A tyrosine on a loop, beside an alanine-rich helix, is the landmark of this site on phosphoglycerate mutase, an enzyme of glycolysis. The binder is a nanobody. All structures here are computed, and every verdict on binding comes from scoring those predicted interfaces, not from measurement.

Target: MPKLVLVRHGQSEWNEKNLFTGWVDVRLSETGQKEAKRAGELLKEAGINVDVLHTSKLSRAIQTANIALDAADQLYVPVKRSWRLNERHYGALQGKDKAQTLEAYGQEKFQIWRRSFDVPPPKIDPKDEYSQVGDRRYADVDPAVVPLTESLALVIDRLLPYWQDEIAGDLLAGKVVLIAAHGNSLRALVKHLDNISDEDIAGLNIPTGIPLVYELDENLKPTKPSYYLDPEAAAAGAAAVAAQGQKK

Starting nanobody: QVQLQESGGGSVQAGGSLKLSCAASGRTFSNYDIGWFRQAPGQDREFVATIYWFGVTVYADSVKGRFTISRDNAKNTGYLQMNSLKPEDTAVYYCAATHLLVPPIEEGYRYWGQGTQVTVSS

Modelled complex:
């Protein structure tokens, strides 16, 4: 039976600083590296042998995957990287302090941009230092497709073709698939897998660094509810993530 | 759309037991977190217990060891077994649910029942 393992990257330097990150390429903090190592230890303890890694083009997800696979003695597994697994692009909010953004714009707009399904943040100026326009990392992507902002609906739209064309093929071939990606991109995938409504998905929290397992049938539908390899840590981590962005 | 209906409330003497039920309709509940909250007259709503979809339970300090939260996914129903009841447990009890993996506070829960009265006499 196909098995799918999802890991949200460990804490990044900008998570630690409480900044909107999106498509800005930041690295794992020291804490994030420890979380990634723990994820790999959990994979090893569970006896999960990964056949293929899918990850994004962003360093924090790539680092998390590499550290986890190294800790599980599986660094050799094939790797596929795609921009379609990148985090939600936060537009003009990229690089902004979350608490200052809440103070400047108020609770209503802040929550719309963070939790709304189909309302994107304001577009980033293409010439802004945190814009990806002209970034060589995306040279093989049509420039018209490189976003200046994204809603969660738009993340789903660019992610699902990669799921259908690349990830599904590996799963149907009987491979154990690891995906290391981001909070919003994994929410998009969880929405698809669990048939979660547009209204409900914006509030779903995915803790950093804790493997979430799906056991799938031949139609790639879950055969049972998903489960964390460390459920107590997942409960604790989600509480911490849910508190982020509160004004202090 | 998820709709929640509590049942099993009522009056009981101190030291007694009650079992509350929370029946969900509209959607399958197996990947939802289920929580119980309560509100006594003139007080804020307070957290009682939660059970995450992956089985971890969390309890308020005031009810640990006396209350047990559980779920039956086949029946789309959550339960709160309340033992060793005290007059201080008198309140309207609310069932709540969400897809959120949340801290045990009311702001994280999206769907709410209408509440059921529990009265514990001395």
């Amino acid at each position: 039976m196909p098995k799918l393992v999802l890991v949200r990257h460990g804490q990044s330097e900008w998570n630690e600083k409480n900044l909107f990150t999106g498509w800005v390429d930041v690295r794992l903090s020291e804490t994030g590296q420890k979380e990634a190592k723990r994820a790999g230890e959990l994979l090893k303890e569970a006896g999960i042998n990964v056949d293929v890694l899918h990850t994004s083009k962003l360093s924090r997800a790539i680092q998390t995957a590499n550290i986890a696979l190294d800790a599980a003695d599986q660094l050799y597994v094939p790797v596929k990287r795609s921009w379609r697994l990148n985090e939600r692009h936060y537009g003009a909010l990229q690089g902004k302090d979350k608490a200052q953004t809440l103070e400047a714009y108020g609770q209503e707009k802040f929550q719309i941009w963070r939790r709304s399904f189909d309302v994107p943040p304001p577009k980033i100026d293409p010439k802004d230092e945190y814009s990806q326009v002209g970034d060589r990392r995306y040279a093989d992507v049509d420039p018209a497709v490189v976003p200046l902002t994204e809603s969660l609906a738009l993340v789903i739209d660019r992610l699902l073709p990669y799921w259908q064309d690349e990830i599904a093929g590996d799963l149907l071939a009987g491979k154990v698939v690891l995906i290391a990606a981001h909070g919003n991109s994994l929410r998009a995938l969880v929405k698809h897998l669990d048939n979660i409504s547009d209204e409900d998905i914006a509030g779903l929290n995915i803790p950093t660094g804790i493997p979430l397992v799906y056991e799938l049938d031949e139609n790639l539908k879950p055969t049972k509810p998903s489960y964390y390899l460390d459920p107590e840590a997942a409960a604790a981590g989600a509480a911490a993530v849910a508190a982020q962005g509160q004004k202090k | 759309q998820v709709q929640l209906q509590e049942s099993g409330g009522g009056s009981v003497q101190a030291g007694g037991s009650l079992k509350l039920s929370c029946a969900a309709s509209g959607r399958t509940f197996s990947n939802y977190d289920i929580g119980w909250f309560r509100q006594a007259p003139g007080q804020d709503r307070e957290f009682v217990a939660t059970i995450y979809w992956f089985g971890v339970t969390v309890y308020a300090d005031s009810v640990k060891g006396r209350f047990t939260i559980s779920r039956d996914n086949a029946k789309n129903t959550g339960y709160l077994q309340m033992n060793s009841l005290k007059p201080e447990d008198t309140a309207v009890y609310y069932c709540a649910a969400t897809h959120l993996l949340v801290p045990p506070i009311e702001e994280g829960y999206r769907y709410w029942g209408q509440g059921t009265q529990v009265t514990v006499s001395s």

Numbering runs sequentially along each chain, not by an antibody scheme. Below, residues numbered 190 or higher are the target's, and the rest are the nanobody's. Initially, CDR2 lies against that tyrosine, Tyr228, and the helix, while CDR3 stretches from the helix to Glu199 and Asp200. Each round alters the working design, the best so far.

## Round 1: position 54

Q: What does F54L do in CDR2?

A: Predicted binding is greatly reduced. Phe54 lies against the target's Tyr228, Pro231 and Ala235, whereas the leucine variant cannot be placed with confidence. A broad, flat ring probably covers this patch better than a branched chain.

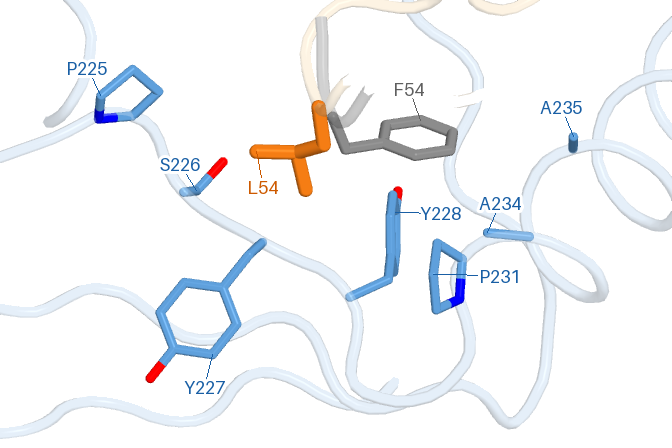
F54L, laid onto the earlier pose near Tyr228, Pro231 and Ala235, with the old side chain gray, the new one orange and target residues blue. These views use one predicted model apiece and draw its polar contacts as dashes; a bond that most other predictions lack is treated as absent in the text.

## Round 2: positions 100 and 111

Q: How do L100S and Y111N fare in CDR3?

A: Predicted binding is essentially unchanged. Ser100 keeps leucine's contact with Leu204 but not Gly203, and Asn111 gives up tyrosine's hydrogen bond to Asp200. Those contacts seem dispensable here, but the starting design stays.

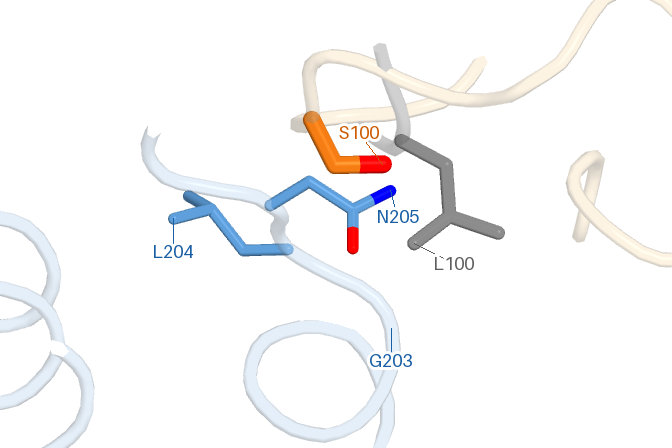
L100S beside the target's Gly203 and Leu204.

## Round 3: positions 101 and 110

Q: What follows from L101A with R110K in CDR3?

A: The variant ranks far worse, and its pose is uncertain. Leu101 nestles among Pro207, Tyr228, Ala234 and Ala238, while Arg110 forms salt bridges with Glu199 and Asp200. Lysine keeps the charge, so the lost leucine bulk is a plausible cause, though neither swap is isolated.

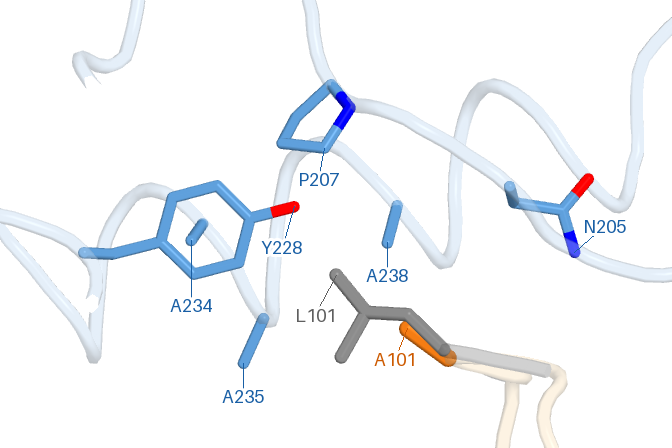
L101A near the target's Pro207, Tyr228, Ala234 and Ala238.

## Round 4: positions 52 and 53

Q: What about Y52F and W53Y in CDR2?

A: Predicted binding is improved, and both swaps enter the working design. Phe52 keeps Ala235 and adds Ala238, nonpolar neighbors that suit a ring without a hydroxyl. Tyr53 hydrogen-bonds to Ser226, as tryptophan did through that residue's backbone, and rests on Pro225 instead of Tyr228. Leu101 also gains a backbone-to-backbone hydrogen bond with Asn205. The swaps share the credit.

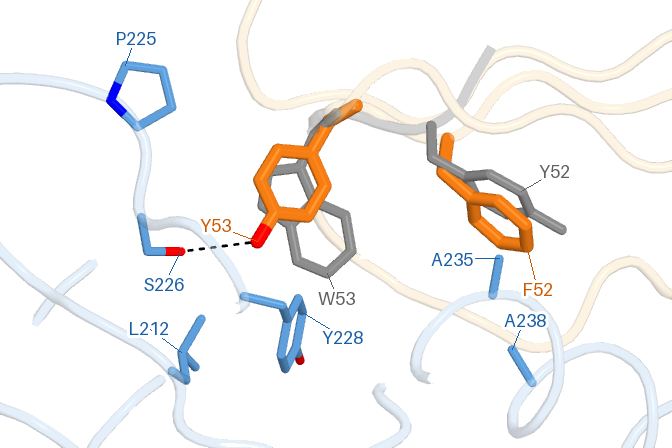
W53Y and Y52F with the target's Pro225, Ser226, Ala235 and Ala238.

## Round 5: position 102

Q: Does V102T in CDR3 change the ranking?

A: It scores above the working design and is carried forward. Valine simply touches Gly203, while threonine hydrogen-bonds to its backbone. A hydroxyl on a side chain of similar shape likely satisfies an exposed polar group without adding bulk.

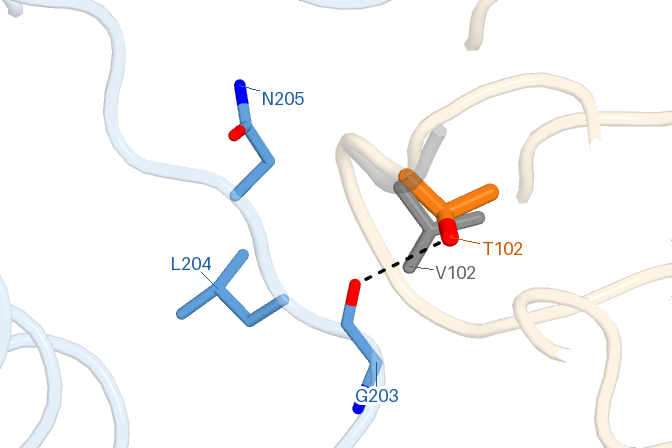
V102T beside the target's Gly203, Leu204 and Asn205.

## Round 6: positions 31 and 103

Q: How does N31Y in CDR1 fare with P103Y in CDR3?

A: The pair ranks worse. Tyr31 settles on Pro225, which asparagine only grazes. Tyr103 keeps proline's contacts with Asn205 and Val241, hydrogen-bonds to Asn205 and reaches Ala238, but loses Ala242. The ring may fit the helix poorly, although either swap could be responsible.

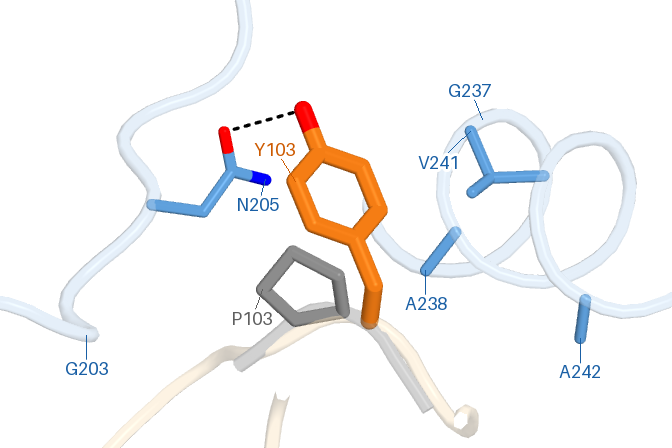
P103Y near the target's Asn205, Ala238, Val241 and Ala242.

## Round 7: positions 54 and 103

Q: What happens with F54Y and P103I?

A: Predicted binding falls sharply. Tyr54 meets Tyr228 and Pro231 just as phenylalanine does, but Ile103 retains only Val241, and Leu101 loses Pro207 and its bond to Asn205. CDR3 appears to shift, and the contacts do not reveal which swap moves it.

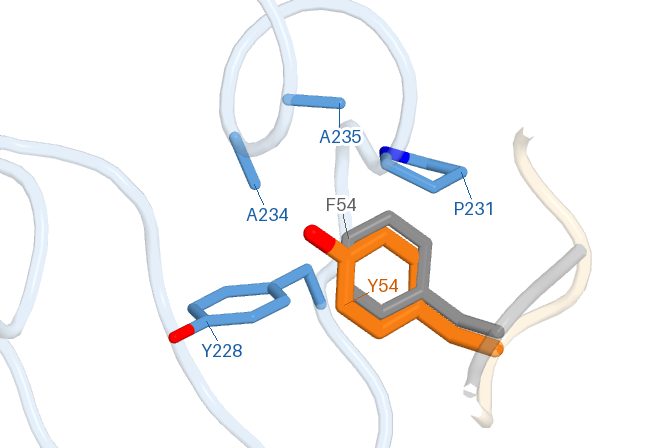
F54Y against the target's Tyr228 and Pro231.

## Round 8: positions 100 and 111

Q: Where do L100F and Y111A rank?

A: They score below the working design. Phe100 keeps Leu204 but trades Asp194 and Ile196 for Val190, and Ala111 cannot hydrogen-bond to Asp200. Since that bond was expendable in round 2, the bulkier residue at 100 is the likelier culprit.

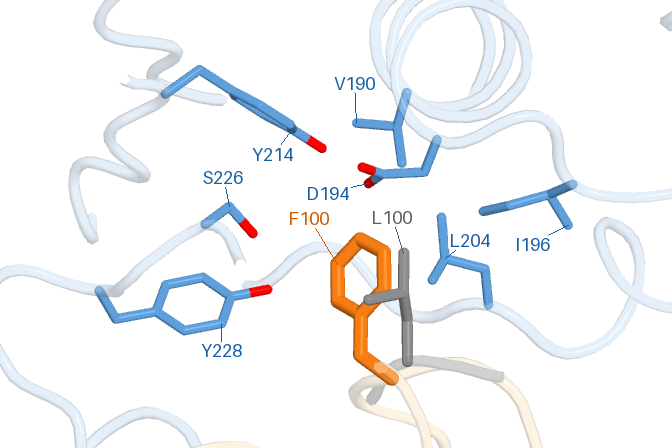
L100F among the target's Val190, Asp194, Ile196 and Leu204.

## Round 9: position 99

Q: What is the effect of H99R in CDR3?

A: It is predicted to diminish binding. Histidine rests on Ile196, whereas arginine leaves it to hydrogen-bond with the backbone of Asp194. An exposed bond from a long, flexible chain may not repay the lost packing.

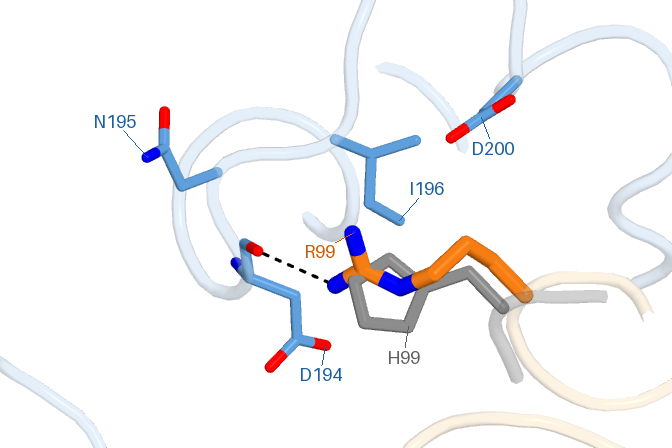
H99R near the target's Asp194 and Ile196.

## Round 10: positions 100 and 101

Q: How does L100F do alongside L101G?

A: Predicted binding is reduced. Phe100 reaches Val190, Leu204 and Leu212, but Gly101 merely brushes Asn205, without leucine's backbone bond or its packing on Pro207, Tyr228 and Ala238. Glycine probably empties that hollow and loosens the loop, though Phe100 may contribute too.

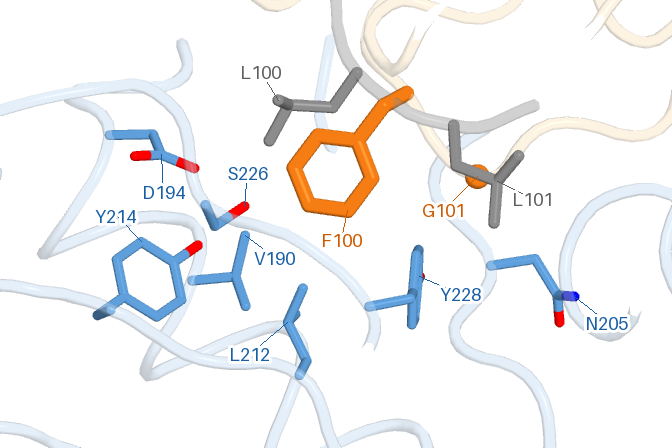
L100F and L101G with the target's Val190, Asn205, Leu212 and Tyr228.

## Round 11: position 53

Q: What if Y53W restores the original residue?

A: The design ranks far worse. Tryptophan still hydrogen-bonds to Ser226 and adds packing on Tyr228, but Thr102 loses its bond to Gly203 and Pro103 leaves Asn205. The larger ring may unsettle CDR3. This lone swap shows that tyrosine is favored in this background.

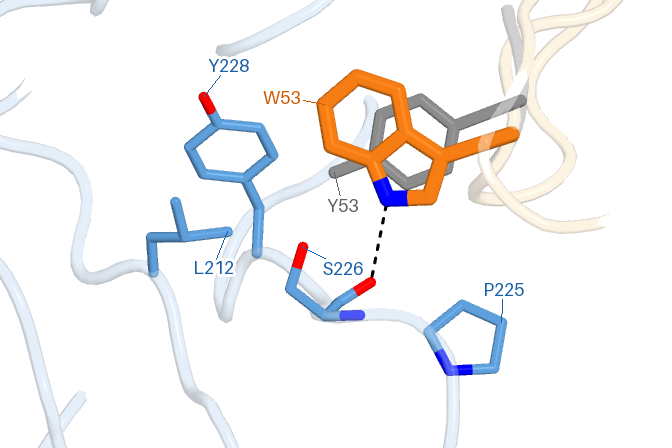
Y53W beside the target's Ser226 and Tyr228.

## Round 12: position 52

Q: And F52W, next door?

A: Predicted binding holds about level, so Phe52 stays. Tryptophan keeps Ala235 but loses Ala238. Elsewhere, the Thr102 bond to Gly203 disappears while His99 gains one to Asp200, changes that may offset each other.

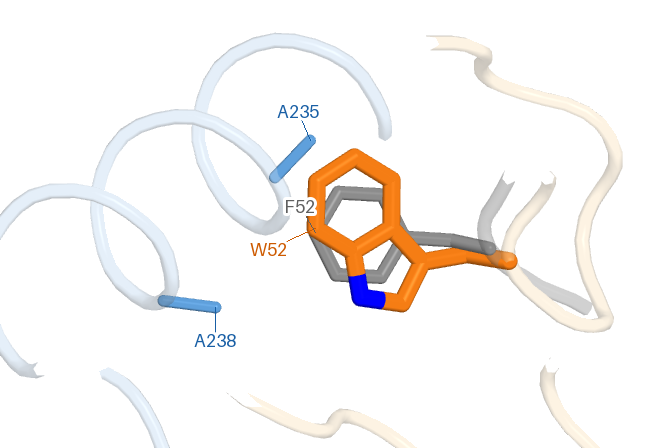
F52W against the target's Ala235 and Ala238.

## Round 13: positions 31 and 101

Q: What comes of N31S with L101I?

A: The pair scores far below the working design. Ser31 makes no lasting contact, but asparagine makes little anyway. Ile101 keeps Tyr228 and the Asn205 backbone bond while losing Pro207 and Ala238. Branching nearer the backbone may suit this hollow poorly, though the swap is not tested alone.

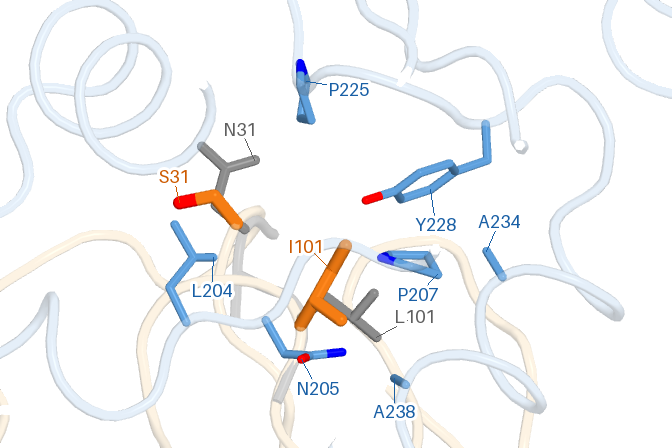
L101I and N31S with the target's Asn205, Pro207, Pro225 and Tyr228.

## Round 14: positions 100 and 101

Q: How do L100R and L101H compare?

A: They rank worse. Arg100 leaves Ile196 but gains a salt bridge with Asp194 and a hydrogen bond to Tyr214. His101 stays on Pro207 and Tyr228, yet loses the backbone bond to Asn205. The new polar links may not repay the cost of replacing nonpolar leucines.

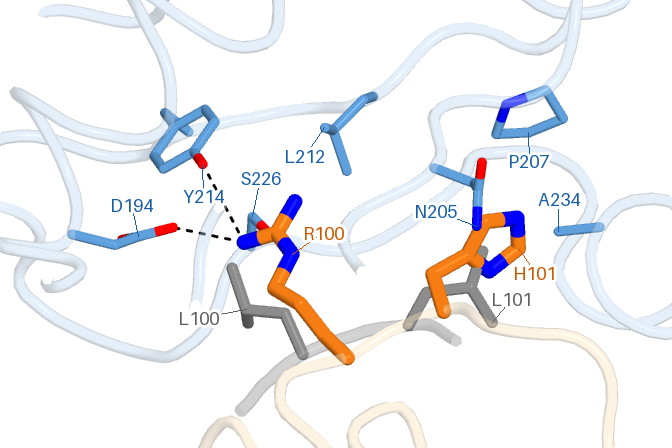
L101H and L100R near the target's Asp194, Asn205, Pro207 and Tyr214.

## Round 15: positions 103 and 110

Q: What does P103I do with R110I?

A: The pair is predicted to boost binding, and both swaps are kept. Ile103 retains proline's contacts with Asn205, Val241 and Ala242 and adds Ala238. Ile110 gives up the salt bridge to Asp200 but packs against that residue, Ala202 and Gly203. Nonpolar chains plausibly suit both surfaces, though neither earns sole credit. The result also casts suspicion on F54Y in round 7.

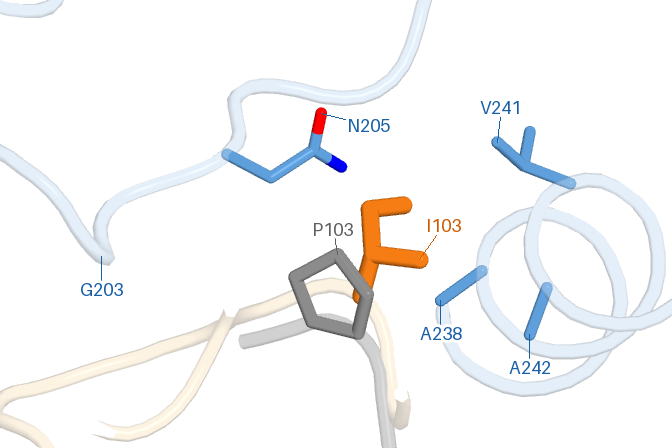
P103I among the target's Asn205, Ala238, Val241 and Ala242.

## Round 16: position 103

Q: How does I103F fare?

A: Predicted binding is greatly reduced. Phenylalanine keeps Asn205, Ala238 and Val241 but loses Ala242, as tyrosine did in round 6, and Asn31 leaves Pro225. An aromatic ring seems too bulky here.

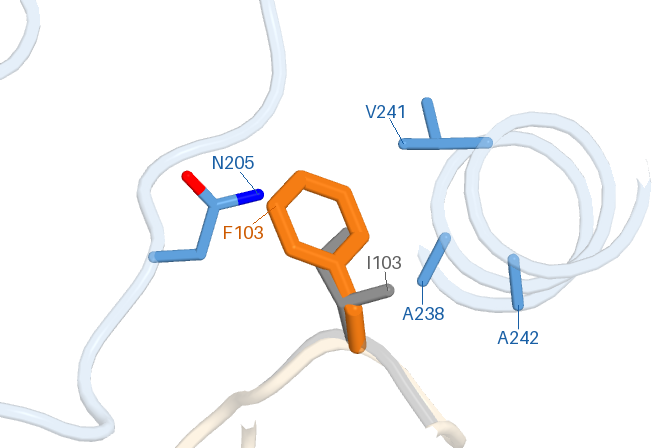
I103F beside the target's Asn205, Ala238, Val241 and Ala242.

## What the target wants

The best design comes from round 15 and carries Y52F, W53Y, V102T, P103I and R110I. It ranks far above the start, with a confidently predicted interface.

Final nanobody: QVQLQESGGGSVQAGGSLKLSCAASGRTFSNYDIGWFRQAPGQDREFVATIFYFGVTVYADSVKGRFTISRDNAKNTGYLQMNSLKPEDTAVYYCAATHLLTIPIEEGYIYWGQGTQVTVSS

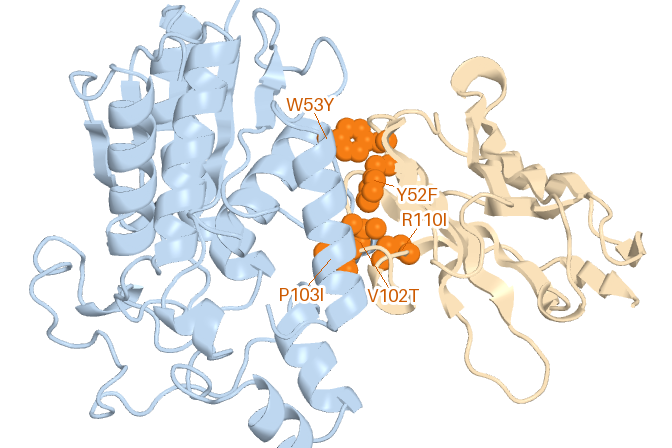
The final complex, with the target pale blue, the nanobody pale orange and side chains that differ from the start as orange spheres.

The predictions favor a mostly nonpolar interface with a few well-placed hydrogen bonds. In CDR2, they favor phenylalanine at 54 against Tyr228 and Pro231, tyrosine at 53 bonding to Ser226, and phenylalanine or tryptophan at 52 over Ala235.

In CDR3, they favor histidine at 99 on Ile196, threonine at 102 bonding to the Gly203 backbone, and isoleucines at 103 and 110, tested together, against the helix and near Ala202. Leu101 appears central, between Pro207 and Tyr228 with its backbone bonded to Asn205: every variant replacing it ranks worse, though each carries a second swap.

Single swaps argue against leucine at 54, tryptophan at 53, arginine at 99 and phenylalanine at 103. Paired swaps cast weaker doubt on tyrosine at 54 and large residues at 100. The final design has no salt bridge, so the predictions favor close fit over matching the target's acidic residues with positive charge.